User: A binder for this bacterial XRE family transcriptional regulator faces a surface where oily side chains sit beside polar and positively charged ones. How can it cover the first kind without leaving the others short of water or partners?

The target sequence is MIKNKLSIMMGVRKMNMAELARLAGLSHVAVFRIYHNKTKTIELETINKLCYALDCKIQDIFEYIPD

The starting minibinder, 86 residues long, is SSEKEKKANVKEMYKILAKVEKMSTKEIEKQAEKFEKKGQPMAAALLREIAREKKKGPGSKRFKAAIKEFKEFANLSQEILDEKNQ

This is the structural model for those sequences.
Amino acid sequence: MIKNKLSIMMGVRKMNMAELARLAGLSHVAVFRIYHNKTKTIELETINKLCYALDCKIQDIFEYIPD
Amino acid sequence: SSEKEKKANVKEMYKILAKVEKMSTKEIEKQAEKFEKKGQPMAAALLREIAREKKKGPGSKRFKAAIKEFKEFANLSQEILDEKNQ
Repeated sequence: MIKNKLSIMMGVRKMNMAELARLAGLSHVAVFRIYHNKTKTIELETINKLCYALDCKIQDIFEYIPD
Repeated sequence: SSEKEKKANVKEMYKILAKVEKMSTKEIEKQAEKFEKKGQPMAAALLREIAREKKKGPGSKRFKAAIKEFKEFANLSQEILDEKNQ
């Protein structure tokens, strides 16, 4: 399973969803969907933008936990 | 914020959606300020985008896309509320 840690990483950076959307250059709705687990797919470019804006690695946002 | 406040905010978003194409940019911006003061910066940002696109071209593809994005946000907000009440 993939554990979504976006809210945790945002808390570490003291960043809300609107600020993250602006900094990452993502739509507000796109960030909102990811934050609330309302999407099954995420483009690699979107992941790149999130990591850039949060100054972190992929595993800090999306952790694989073996089933 | 309370569940009652969250329901009221979503209800207000749908009221705005029903009339937003006919609202002036000043009216839209006033609604955005109301959401900002209520601690709803996502709704405020989306309404400001609608106002910006209306200034550039009422009825444009960008204006309609901004409205669609606000509608998607309202629908998702309602969906999240419905999940918490189950």

Reply: The starting design approaches this with two helices. On binder helix 3, M42, A45 and L46 gather around target H28. Binder helix 4 runs along target V29, F32 and H36, and forms salt bridges with target R33 and K38. Every structure here is predicted, and every verdict on binding is computed from those structures rather than measured. Each round edits the baseline, meaning the best design so far.

User: What does P41->D do? This proline in binder helix 3 only grazes target A18.

Reply: It is predicted to stabilize the complex, and D41 enters the baseline. The aspartate hydrogen-bonds to target N16, while binder E69 gains a hydrogen bond to the backbone of target H28. A carboxylate probably suits this polar spot because it accepts hydrogen bonds, which a proline ring cannot.

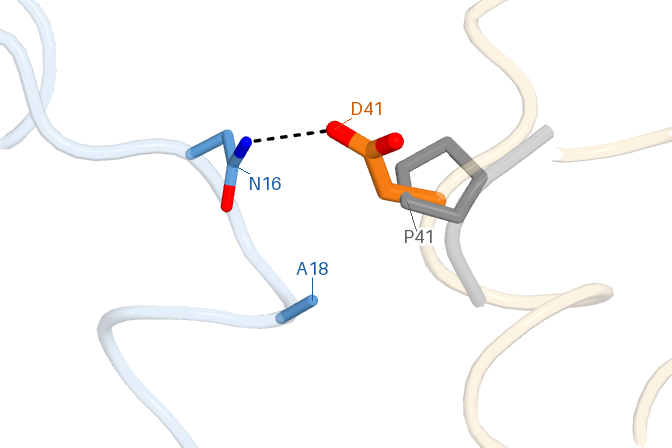
P41->D near target N16 and A18, with the old side chain gray, the new one orange and target residues blue. The close-ups each come from a single predicted structure, whose polar contacts are dashed; some don't hold up in repeat predictions, and the text doesn't count them.

User: What about D41->P/M42->F? Binder D41 bonds to target N16, and its neighbor M42 lies against target M17, A18, H28 and F32.

Reply: The pair is expected to hurt badly and is dropped. No reliable bound arrangement emerges, so there are no new contacts to read. Losing the hydrogen bond or forcing in a rigid ring could be responsible, and this round cannot separate them.

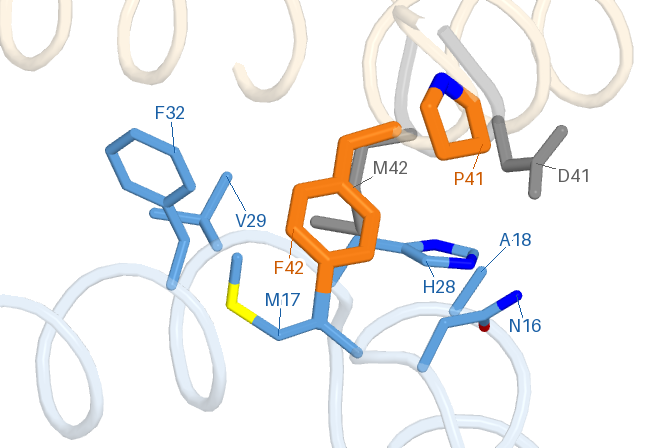
D41->P/M42->F with target N16, M17, A18, H28, V29 and F32.

User: On binder helix 4, F73 rests against target F32. How does F73->M fare?

Reply: Predicted stability is about the same, so the baseline keeps F73. The methionine touches target V29 as well as F32, and binder D41 settles against target N16. A flexible nonpolar chain can apparently stand in for the aromatic ring.

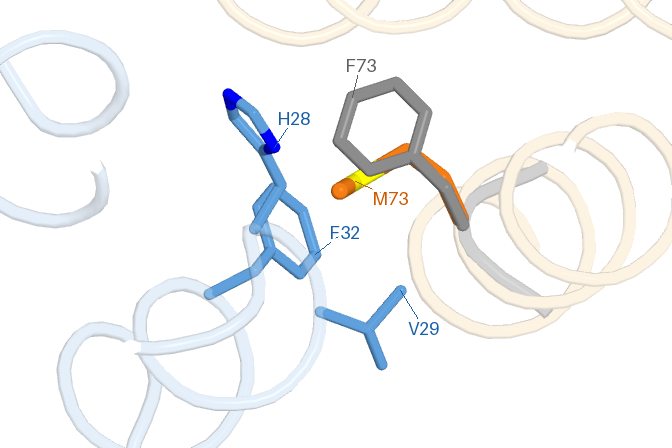
F73->M with target H28, V29 and F32.

User: And E72->D/L76->Q, on the same helix? E72 touches target V29 and forms a salt bridge with R33, while L76 meets target F32, R33 and K38.

Reply: Together they are predicted to destabilize the complex greatly, and neither is kept. The binder's placement becomes uncertain. Aspartate retains the charge but may lack the reach, and glutamine puts a polar amide where leucine covers nonpolar surface. Either could account for the loss.

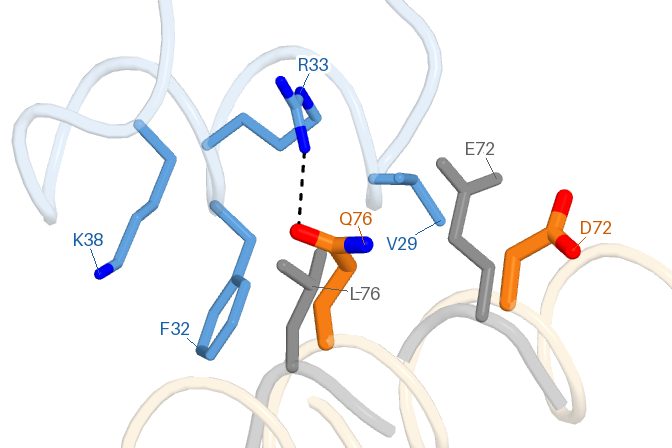
E72->D/L76->Q with target V29, F32, R33 and K38.

User: What happens with L46->R/I80->S? Binder L46, in helix 3, contacts target H28, and I80, in helix 4, contacts target F32 and H36.

Reply: This is expected to hurt severely, leaving the baseline as it is. The prediction offers no dependable docking. Two hydrophobic contacts change at once, one to a long cation and one to a small polar group, which plausibly weakens the packing, though the share of each is unknown.

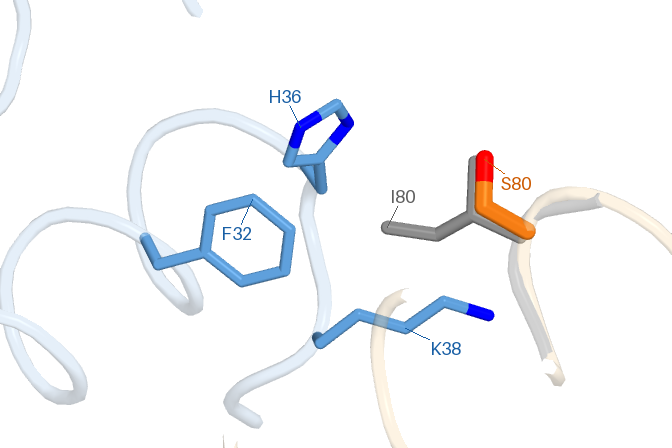
I80->S with target F32, H36 and K38, the variant superimposed on the earlier design's pose.

User: Binder E69, in helix 4, touches target V29 and hydrogen-bonds to the backbone of target H28 and V29. What does E69->I do?

Reply: A large destabilization is predicted, so E69 stays. The variant has no well-defined position on the target. Isoleucine could offer V29 a nonpolar surface, but its side chain cannot accept hydrogen bonds from backbone amides, which suggests that the glutamate's polar end matters here.

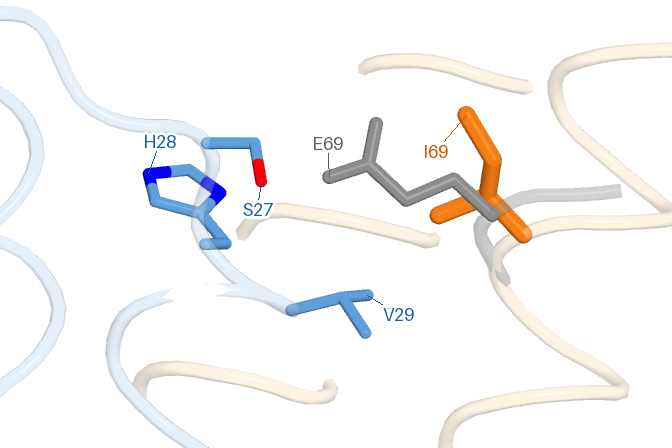
E69->I with target S27, H28 and V29.

User: How about N9->D? That asparagine is in binder helix 1 and has no consistent contact with the target.

Reply: The edit is expected to be roughly neutral and is not carried forward. D9 finds no lasting partner on the target either, so the added charge is probably too remote to matter.

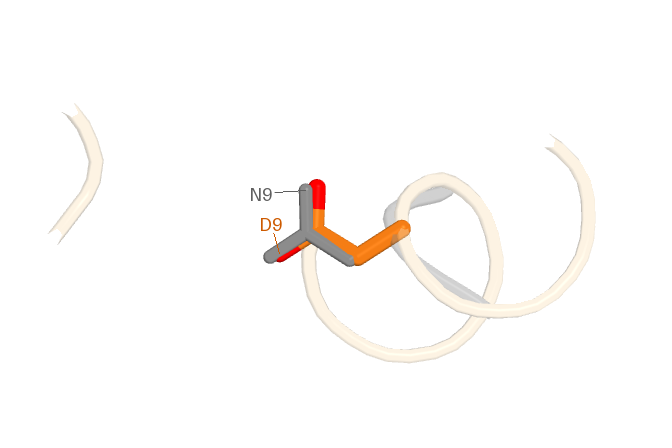
N9->D, with no target residue near enough to be drawn.

User: Next is M42->K/I50->L, both in binder helix 3. M42 sits among target M17, A18, H28 and F32, whereas I50 makes no regular contact.

Reply: These edits are predicted to destabilize the complex sharply and are set aside. No trustworthy binding mode remains. Burying a lysine charge in a largely nonpolar patch is a likely cost, but an effect of L50 on the binder's own fold cannot be excluded.

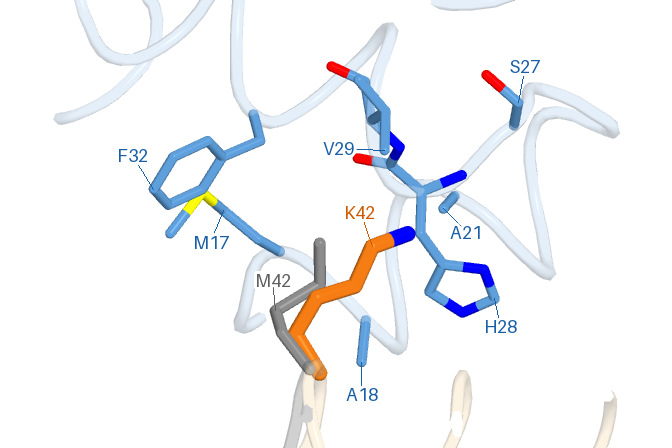
M42->K with target M17, A18, A21, S27, H28, V29 and F32, the variant overlaid on the earlier design's pose.

User: In the baseline, E79 of binder helix 4 forms a salt bridge with target K38. What follows from E79->P?

Reply: It is expected to hurt a great deal, and E79 is retained. The bound geometry is unresolved. Proline removes the charge and also lacks the amide hydrogen that a helix relies on, so it may distort the stretch carrying binder L76 and I80.

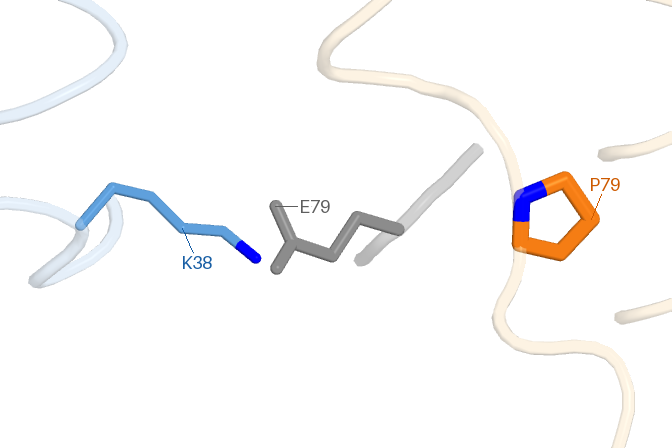
E79->P with target K38.

User: One turn further along, binder E83 also pairs with target K38. What about E83->W?

Reply: That is predicted to destabilize the complex, though less drastically than the proline, and it is not kept. The tryptophan's contacts cannot be assigned with confidence. The simplest inference is that a bulky neutral ring does not make up for the lost charge pair.

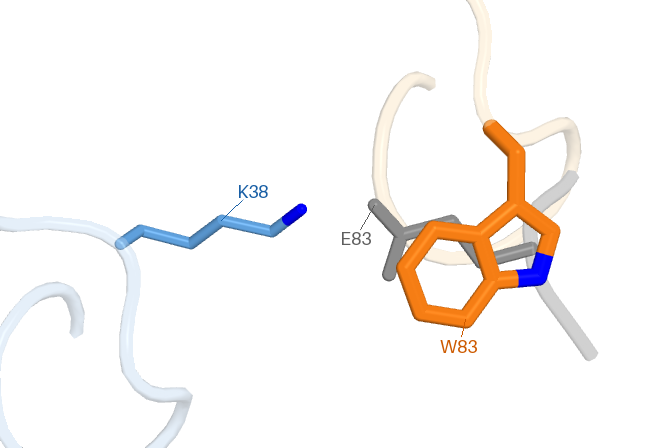
E83->W with target K38.

User: What does M42->F do alone, with binder D41 left in place? The methionine again starts against target M17, A18, H28 and F32.

Reply: By itself it is expected to hurt heavily, so the baseline stands. The binder has no settled placement. Phenylalanine is hydrophobic like methionine, so its width and rigidity are the likely trouble. This edit could be enough to explain the earlier D41->P/M42->F result, although that does not clear the proline.

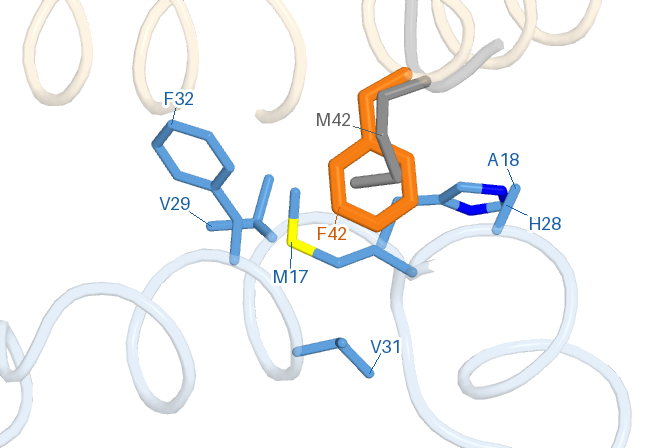
M42->F with target M17, A18, H28, V29, V31 and F32.

User: And F73->W, where the binder's phenylalanine meets target F32?

Reply: The complex is predicted to be much less stable, and the edit is discarded. No convincing arrangement of the two chains appears. Since both phenylalanine and methionine are accommodated, the larger indole probably exceeds the space available.

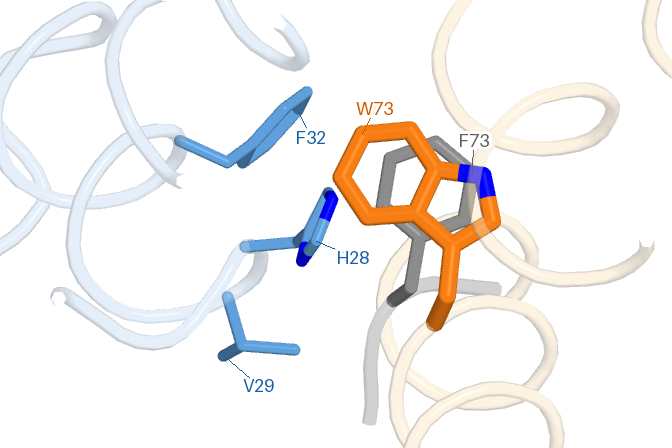
F73->W with target H28, V29 and F32.

User: How does L46->M/L76->K turn out? Binder L46 leans on target H28, and binder L76 on target F32, R33 and K38.

Reply: It is expected to hurt greatly, so both leucines stay. The model cannot place this variant reliably. K76 would bring a positive charge near target R33 and K38, making it the more obvious suspect, but neither leucine is changed alone.

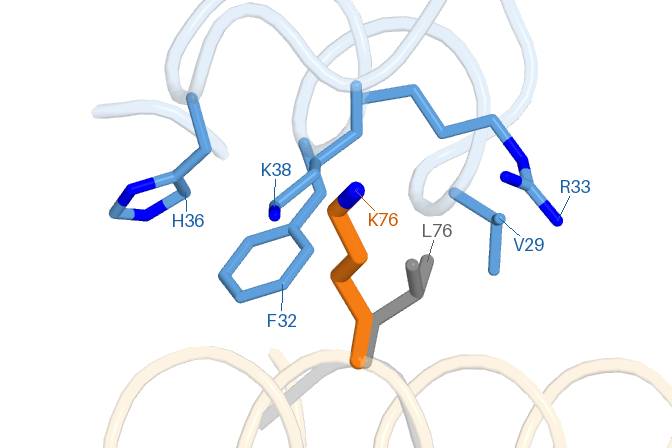
L76->K with target V29, F32, R33, H36 and K38, the variant superimposed on the earlier design's pose.

User: Consider E72->R/E79->F. Binder E72 touches target V29 and pairs with R33, and binder E79 pairs with target K38.

Reply: The prediction is a major destabilization, and the baseline is unchanged. The new interface is too uncertain to describe. Both salt bridges lose their acidic partner, and R72 may also repel target R33, though the two edits' effects cannot be told apart.

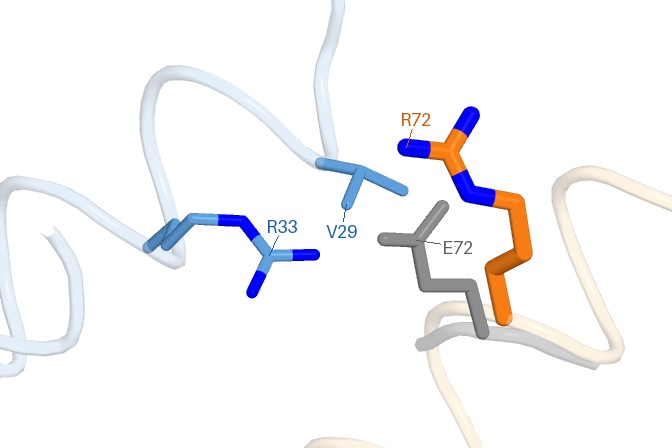
E72->R with target V29 and R33.

User: What about M42->V, at the binder methionine that contacts target M17, A18, H28 and F32?

Reply: It is predicted to stabilize the complex greatly, and V42 joins D41 in the baseline. Valine itself touches only target M17. Binder D41, however, now lies against target N16 and trades its hydrogen bond to that residue for bonds to the backbone of target M17 and A18. Binder E69 loses its bond to the backbone of target H28.

The smaller side chain may let D41 reach the start of a target helix, where exposed amides welcome a negative charge. A snug, nonpolar site would also fit the results with phenylalanine and lysine.

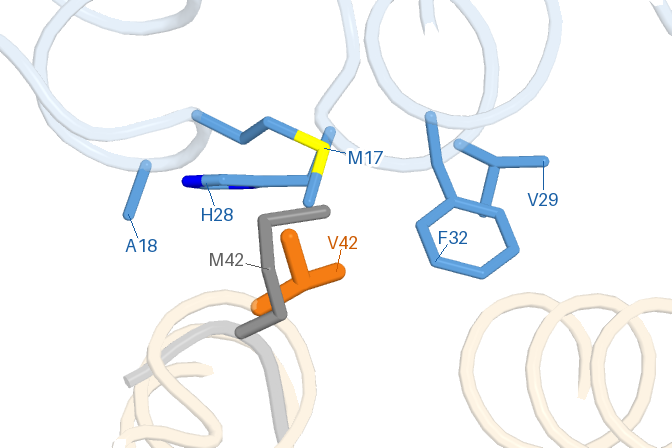
M42->V with target M17, A18, H28, V29 and F32.

User: What does D41->P do on this baseline? The binder's aspartate touches target N16 and A18 and bonds to the backbone of M17 and A18.

Reply: Restoring the proline is expected to hurt badly, so D41 remains. P41 keeps only the contact with target N16. As this is a single edit, it supports the idea that the aspartate's backbone hydrogen bonds anchor this end of the interface.

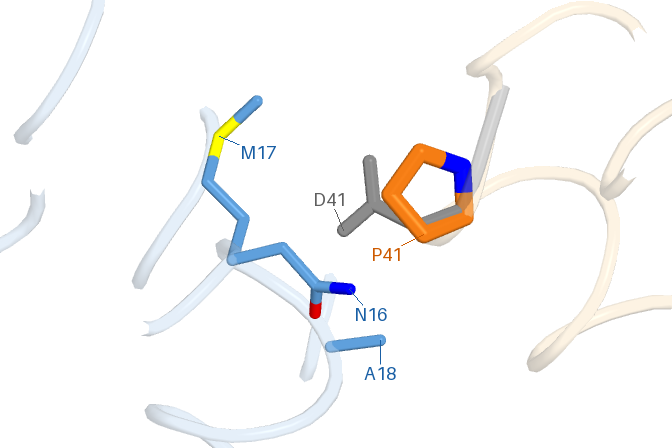
D41->P with target N16, M17 and A18.

User: And K68->R/F73->M, both in binder helix 4? K68 has no persistent target contact, and F73 lies against target F32.

Reply: The pair is expected to help, and both edits enter the baseline. R68 has no steady partner on the target, M73 keeps the contact with F32, and binder V42 now also reaches target H28 and F32. A pliable methionine might let the helices settle closer. Yet F73->M alone is about neutral on the earlier M42 baseline, and K68->R is never isolated, so neither can take the credit.

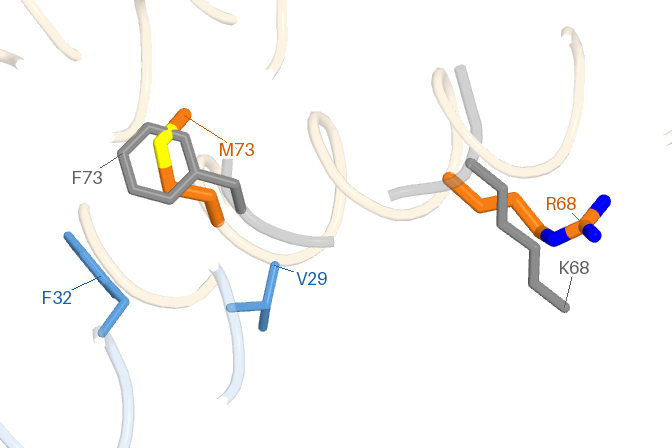
K68->R/F73->M with target V29 and F32.

User: Which design comes out best overall?

Reply: The one carrying P41->D/M42->V/K68->R/F73->M. It is predicted to form a far more stable complex than the starting design, with a confidently modelled interface.

Its sequence is SSEKEKKANVKEMYKILAKVEKMSTKEIEKQAEKFEKKGQDVAAALLREIAREKKKGPGSKRFKAAIREFKEMANLSQEILDEKNQ

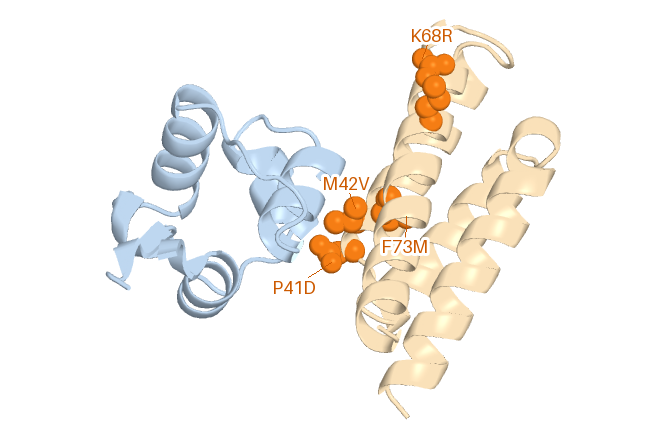
The whole final complex, with the target pale blue, the binder pale orange and side chains that differ from the start as orange spheres.

User: So what does this target want from a binder?

Reply: On binder helix 3, the predictions favor an aspartate at 41 to meet the backbone of target M17 and A18, next to a compact hydrophobic residue such as valine at 42. Binder A45 and L46 cover target H28.

On helix 4, they favor moderately sized nonpolar side chains around target F32: methionine or phenylalanine at 73, leucine at 76 and isoleucine at 80. Glutamates border that patch, with binder E69 at target V29, E72 paired with target R33, and E79 and E83 at target K38. The case for binder L46, E72, L76 and I80 is less direct, since they change only in paired edits.

The predictions argue against proline at 41 or 79, oversized rings at 42 or 73, and swapping the interface glutamates for hydrophobic residues. More tentatively, they disfavor charged or polar side chains within the nonpolar patch.